# Mutating a nanobody against the GTPase HflX

The target was the GTPase HflX from a Gammaproteobacteria bacterium, possibly a single domain of it.

Target sequence: MLHAKYPNCIVMSAHRNDDVAMLRQAIVAFFQQDLVEAGLFLPWSAQKLRGEIFSSCVVLEERADGEGAFLRVRGPRQAVKVLAEQISQTL

Starting nanobody, numbered sequentially along the chain: QVQLVESGGGLVQAEGSLRLSCLVSGDISRFFFMGWYRQAPGKQREFVARILEDGTTQYADSVRGRFTISKDNSKKTLYLQMGSLQPEDTAVYYCRLFSDDDYWGQGTQVTVSS

Here is the predicted structure of the unmutated complex.
């Protein structure tokens, strides 16, 4: 029984227009959170942050050169900002 | 094809200032970063500054606080404002654009006299 297993996630009555509208708005807001694409340049000396980048963002592409790796990422705006700050602090 | 043309180099006295420009010509759909590198006689080319696509900047310790990198997307131009110049800043300065391909300019000479 869904009610017994998920009482706080009980299926709202479809005949209550206010309940359906609020759920719809919550679902839309969740999927509209600010995702950004950004570049991060990760010098070899800062490679310890690589795992954090991959766990916090989707890495869309990576290009290495003799100094480090460029990573194009997509993720929540705040996560990308924190990663960029962490990279800067290890330089 | 992409080409990088540096300008603004020259002779300047110590404690002086110069602004280098790098005009990017050609069709650029995207890039990872643009930057400035320099090579003094008898030394390997070294990183000076870079600016990423989102505007984030990184600087070599030797120039932090004295140099400022910036870009003007409407003019397709990368800048390096160099202040408090010292004789050890004497070098050929190269513009770099790192994208799917790696582009370098031909360089512009900066000479700082004491």
């Amino acid at each position: 029984m869904l009610h017994a297993k998920y009482p706080n996630c009980i299926v709202m009555s479809a005949h209550r227009n206010d309940d359906v509208a609020m759920l719809r708005q919550a679902i839309v807001a969740f999927f509209q959170q600010d995702l950004v694409e950004a570049g991060l340049f990760l010098p070899w000396s800062a490679q310890k942050l690589r795992g954090e980048i991959f766990s916090s963002c989707v890495v869309l592409e990576e290009r290495a050169d003799g100094e480090g790796a460029f990573l194009r990422v997509r993720g929540p705006r705040q996560a990308v900002k924190v990663l960029a700050e962490q990279i800067s602090q290890t330089l | 094809q992409v080409q990088l043309v540096e300008s603004g180099g020259g002779l300047v006295q110590a404690e002086g200032s110069l602004r280098l420009s790098c005009l990017v010509s050609g069709d650029i759909s995207r890039f990872f970063f643009m930057g400035w590198y320099r090579q003094a006689p008898g030394k390997q080319r070294e990183f000076v500054a870079r600016i990423l696509e989102d505007g984030t900047t990184q600087y070599a310790d030797s120039v932090r606080g004295r140099f400022t990198i910036s870009k003007d997307n409407s003019k397709k131009t990368l800048y390096l404002q160099m202040g408090s110049l010292q004789p050890e800043d004497t070098a050929v300065y190269y513009c770099r654009l790192f994208s799917d391909d790696d582009y370098w300019g031909q360089g512009t000479q900066v000479t700082v006299s004491s």

All structures and binding outcomes here were predicted in silico, not measured.

## The CDR loops and the target's strands

With Leu52Phe/Phe98Val, the binder's predicted association with the target deteriorated. In the starting design, which served as the parent sequence, CDR2's Leu52 lay against target Gly39 and Leu40, and CDR3's Phe98 against target Arg63 and Asp65. The mutant could not be placed reliably on the target. A rigid ring may have crowded position 52, or valine may have been too short at 98, but the two effects could not be separated.

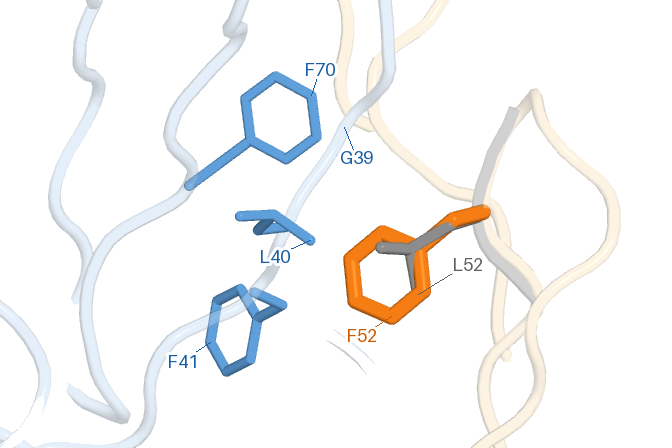
Leu52Phe overlaid on the parent's pose near target Gly39, Leu40, Phe41 and Phe70, with the old side chain gray, the new one orange and target residues blue. Each close-up shows one of several predicted models, with close polar atoms joined by dashes; the text goes by what most predictions agree on, which may be fewer bonds.

Following Phe98His, the modelled complex showed impaired binding, and its geometry became uncertain. Histidine kept a ring at this CDR3 position, but a smaller and more polar one. The binder may need a nonpolar surface here to rest against target Arg63 and Asp65.

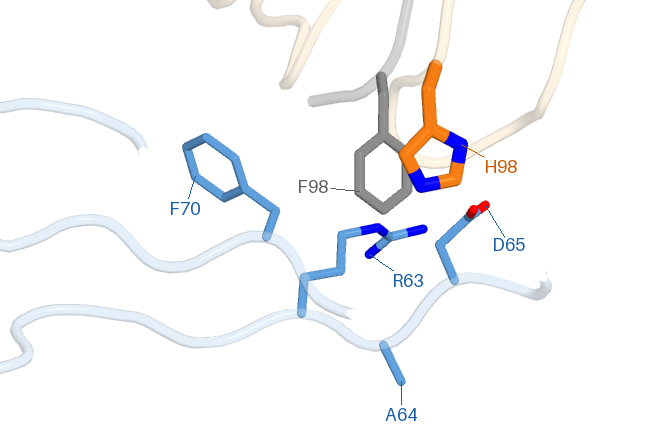
Phe98His beside target Arg63, Ala64, Asp65 and Phe70.

The binder was altered by Phe32Asn/Arg96Ile, and its predicted grip loosened. Phe32 in CDR1 had covered target Glu61, Arg63 and Phe70, while Arg96 in CDR3 had formed a salt bridge with target Asp65. No dependable arrangement emerged for the mutant. Losing either the broad aromatic surface or the positive charge could have been responsible.

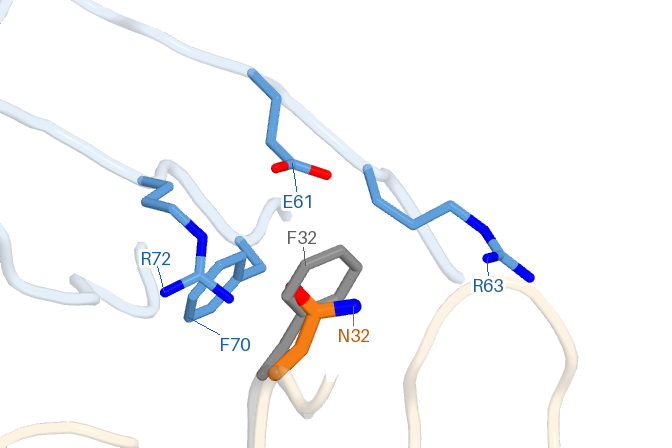
Phe32Asn overlaid on the parent's pose near target Glu61, Arg63, Phe70 and Arg72.

When the binder underwent Arg30Gly, the complex was expected to form less readily. This CDR1 arginine had paired with target Glu61, although it also sat near the like charge of target Arg72. Glycine removed both the attraction and the repulsion, and left the binder's placement unresolved. The salt bridge was probably worth more than the repulsion cost, though a more flexible loop may also have mattered.

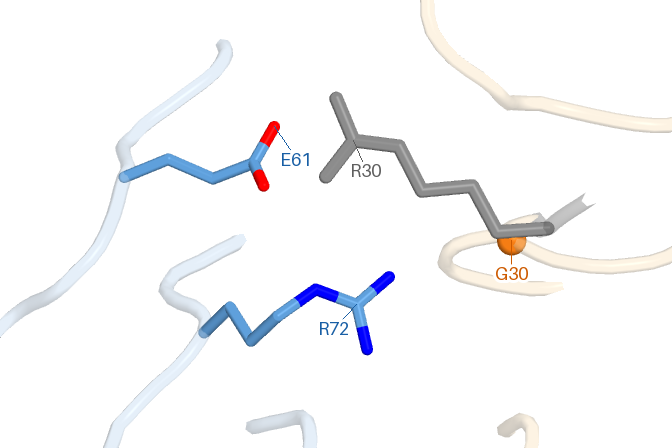
Arg30Gly overlaid on the parent's pose near target Glu61 and Arg72.

When the binder took on Arg50Leu, its predicted engagement was impaired, with no clear binding mode. Arg50 in CDR2 had done two jobs, resting against target Phe41 and forming a salt bridge with target Glu67. Leucine could in principle meet the ring but could not pair with the acid, which suggested that hydrophobicity alone was not enough here.

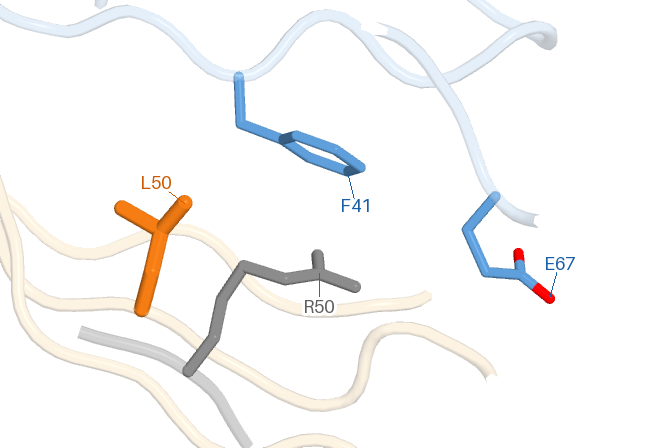
Arg50Leu beside target Phe41 and Glu67.

Computed against the parent sequence, Ser99Ala/Asp100Gly was negative for binding. Both CDR3 residues had hydrogen-bonded to target Arg63 through their backbones, and Asp100 lay near the like-charged target Glu61. Removing that charge might have helped, yet the mutant had no trustworthy docked structure. Backbone bonds depend on loop shape, which either mutation could have disturbed.

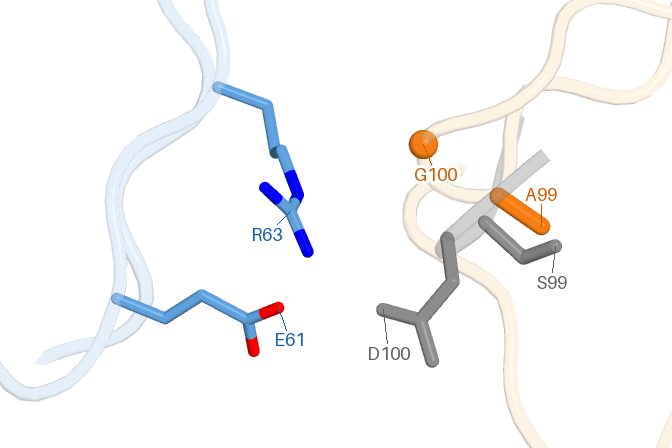
Ser99Ala/Asp100Gly beside target Glu61 and Arg63.

## CDR2 and the surrounding contacts

With Leu52Met, the predicted association improved greatly. Methionine kept leucine's contacts with target Gly39 and Leu40 and also reached target Phe41 and Phe70. Its longer, unbranched side chain probably fitted toward these rings more easily than leucine could.

The interface shifted elsewhere too. The binder's framework residues Asp61 and Arg64 gained hydrogen bonds to the backbones of target Leu91 and Ser88, respectively. Binder Asp100 gained a salt bridge with target Arg63, while binder Ser99 lost its backbone bond to that residue. This mutant became the parent sequence.

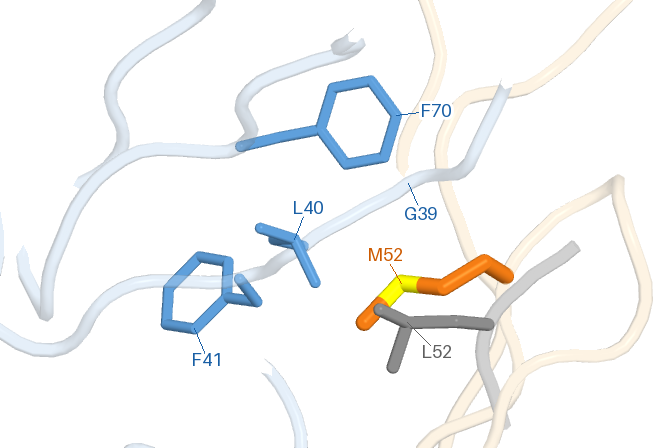
Leu52Met beside target Gly39, Leu40, Phe41 and Phe70.

Following Asp54Asn, the modelled complex showed severely impaired binding. Asp54 in CDR2 had touched target Ala38 and hydrogen-bonded to the backbone of target Gly39. Asparagine kept the first contact but lost the bond, and the link between binder Asp61 and target Leu91 also disappeared. Although the two side chains are similar in size, a carboxylate is the stronger acceptor for a backbone NH, which may explain the difference.

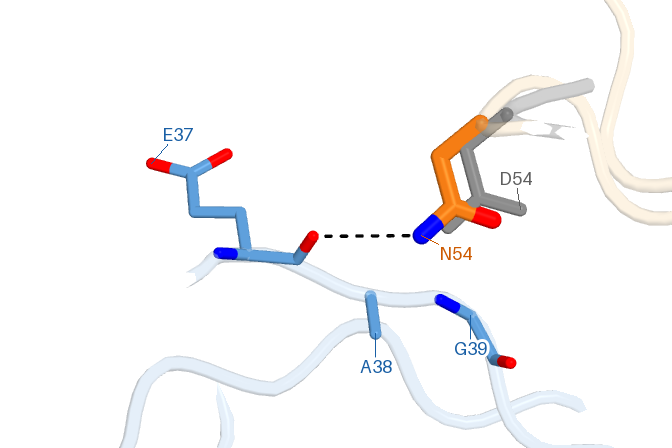
Asp54Asn beside target Glu37, Ala38 and Gly39.

The binder was altered by Phe33Ser/Gln58Asn, and its predicted grip loosened sharply. Both residues had rested on target Phe41. Gln58 in CDR2 had also bonded to that residue's backbone and touched target Leu91. The mutant found no convincing position on the target. Serine removed a ring from CDR1 and asparagine shortened the amide's reach, so either could have weakened the hold on target Phe41.

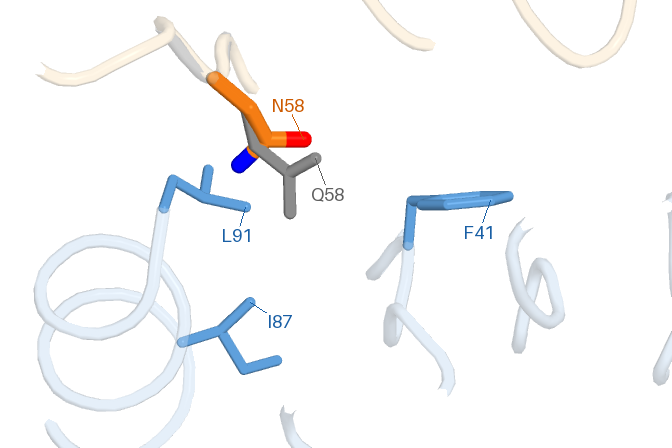
Gln58Asn overlaid on the parent's pose near target Phe41, Ile87 and Leu91.

When the binder underwent Tyr59Gly/Phe98Tyr, the complex was expected to form far less readily, and its structure was uncertain. Tyr59 in CDR2 had only grazed target Leu91, whereas Phe98 had lain against target Arg63 and Asp65. An added hydroxyl at 98 may have been unwelcome, as histidine's polarity seemed to be. Glycine at 59 could equally have unsettled CDR2.

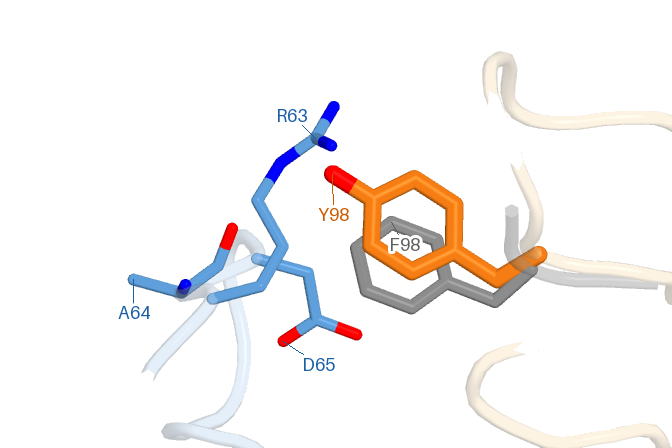
Phe98Tyr overlaid on the parent's pose near target Arg63, Ala64 and Asp65.

When the binder took on Thr56Asp, its predicted engagement was badly impaired, and no reliable placement remained. Thr56 in CDR2 had made only a glancing contact with target Gly39, too little to explain the loss. One possibility was that a new negative charge sat poorly beside this nonpolar stretch of the target and close to the binder's own Asp54.

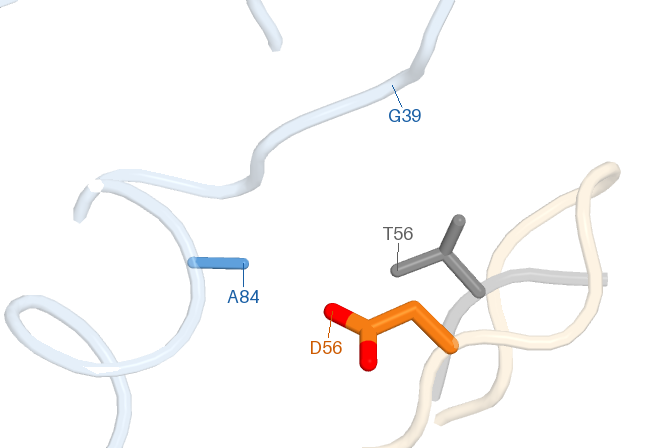
Thr56Asp beside target Gly39 and Ala84.

Computed against the parent sequence, Gln58Ile was strongly negative for binding, leaving the binder's orientation in doubt. Isoleucine might have suited the nonpolar target Phe41 and Leu91, but its side chain could not replace glutamine's hydrogen bond to the Phe41 backbone. Together with the earlier asparagine mutant, this suggested a need for both a polar tip and enough length to deliver it.

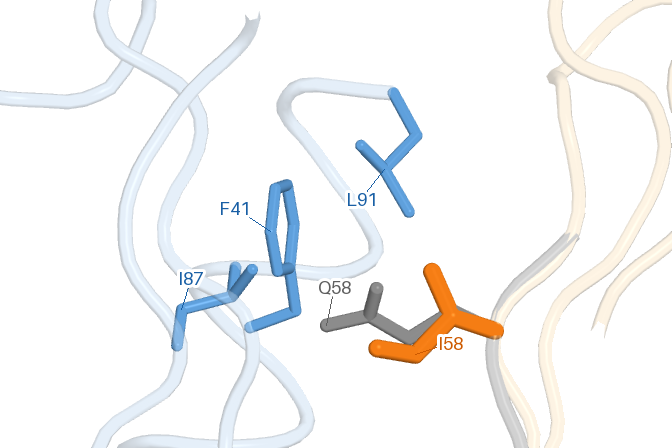
Gln58Ile overlaid on the parent's pose near target Phe41, Ile87 and Leu91.

## CDR3 and the edge of CDR2

With Arg96Lys, the predicted association improved. Arginine had formed a salt bridge with target Asp65 alone, whereas lysine paired with both Asp65 and Glu67. Its compact charged tip may have fitted better between the two acids. The gain came even though binder Asp100 lost its salt bridge with target Arg63 and binder Asp102 now lay near the like-charged target Asp65. Lys96 joined Met52 in the parent sequence.

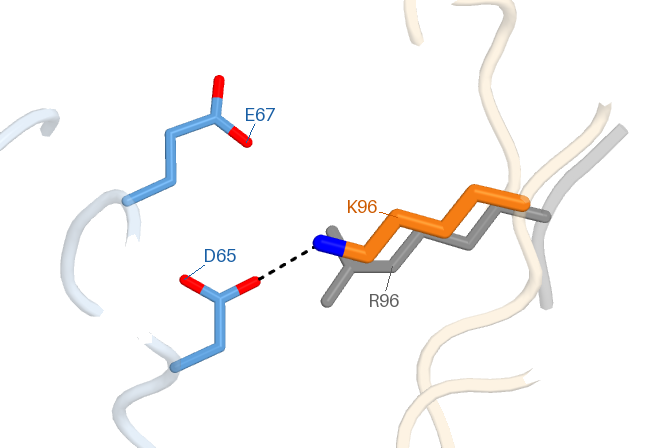
Arg96Lys beside target Asp65 and Glu67.

Following Asp100Trp, the modelled complex showed greatly impaired binding. Tryptophan kept the backbone hydrogen bond to target Arg63 and even added packing against it, so the contacts did not explain the result. The binder's loop may have accommodated the bulky ring poorly, or benefited from a negative charge near that arginine.

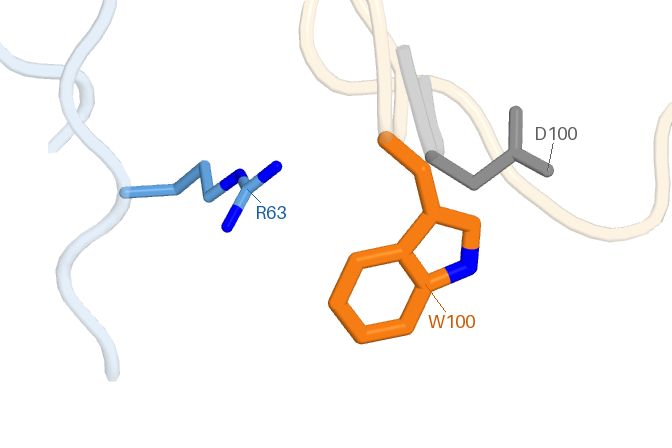
Asp100Trp beside target Arg63.

The binder was altered by Thr56Met/Phe98Met, and its predicted grip tightened. Where Thr56 had brushed target Gly39, Met56 settled against target Ala38. Phe98 had by now been touching target Arg63, Ala64 and Asp65. Met98 gave up Ala64 but kept the other two and reached target Phe41 and Phe70. Binder Ser99 regained its backbone bond to target Arg63, and binder Asp102 formed a salt bridge with the same residue.

Flexible, nonpolar side chains plausibly suited both sites, although neither mutation was tested alone. Both were carried into the parent sequence.

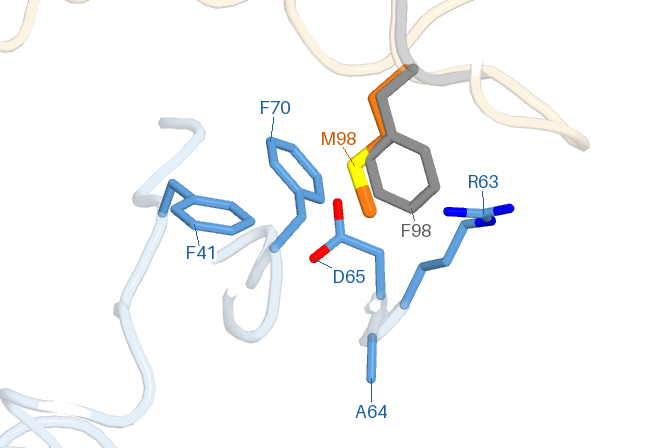
Phe98Met beside target Phe41, Arg63, Ala64, Asp65 and Phe70.

When the binder underwent Met56Thr/Tyr59Gly, the complex was expected to form less readily. Restoring threonine traded the packing on target Ala38 for a faint contact with target Gly39. Glycine at 59 grazed target Leu91, as tyrosine had, and binder Arg64 lost a hydrogen bond to target Ser88. The result was consistent with a useful role for Met56, but the accompanying glycine prevented a firm conclusion.

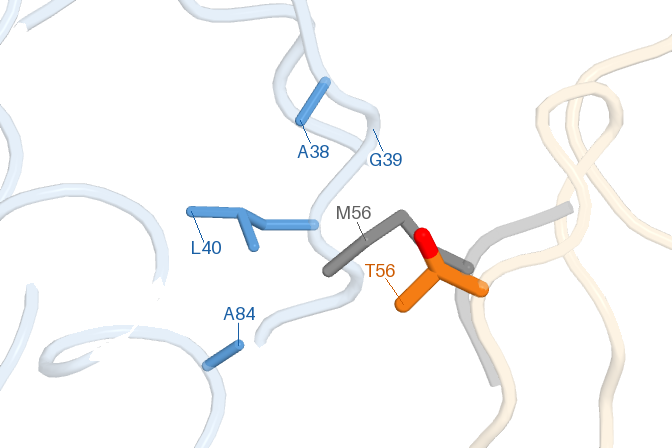
Met56Thr beside target Ala38, Gly39, Leu40 and Ala84.

## What the target wants from a binder

The best design carried Leu52Met/Thr56Met/Arg96Lys/Phe98Met. It was predicted to bind far better than the starting nanobody, with a confidently modelled interface.

Final sequence: QVQLVESGGGLVQAEGSLRLSCLVSGDISRFFFMGWYRQAPGKQREFVARIMEDGMTQYADSVRGRFTISKDNSKKTLYLQMGSLQPEDTAVYYCKLMSDDDYWGQGTQVTVSS

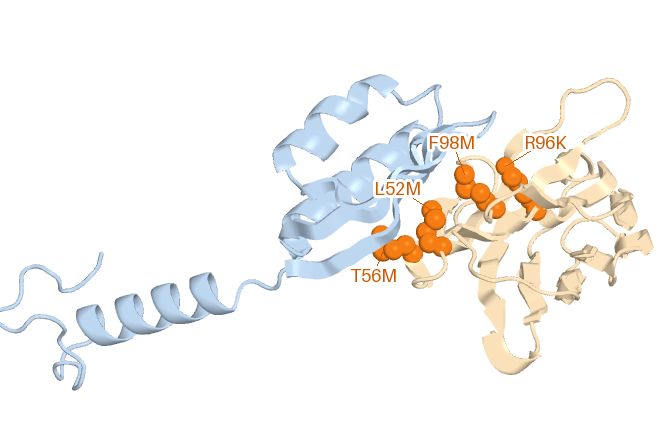
The whole final complex, with the target pale blue, the binder pale orange and the side chains that differ from the start shown as orange spheres.

The predictions favored flexible, nonpolar side chains around target Phe41 and Phe70. Methionine at binder position 52 had the clearest support, while those at 98 and at 56, the latter against target Ala38, were favored as a pair. Binder Phe32 and Phe33 also covered the two target rings, although neither was mutated alone.

Around this patch, the predictions favored positive binder residues facing the target's acids: Arg30 at Glu61, Arg50 at Glu67, and Lys96 at both Asp65 and Glu67. They also favored keeping binder Asp54 and Gln58, which bonded to the backbones of target Gly39 and Phe41. In the final model, binder Ser99, Asp100 and Asp102 held target Arg63, while binder Asp61 and Arg64 secured target Leu91 and Ser88.

The predictions argued against removing the positive charge at binder position 30 or 50, or giving up the hydrogen-bonding groups at 54 and 58, even for a look-alike such as asparagine at 54. They also disfavored aspartate at 56, histidine at 98 and tryptophan at 100.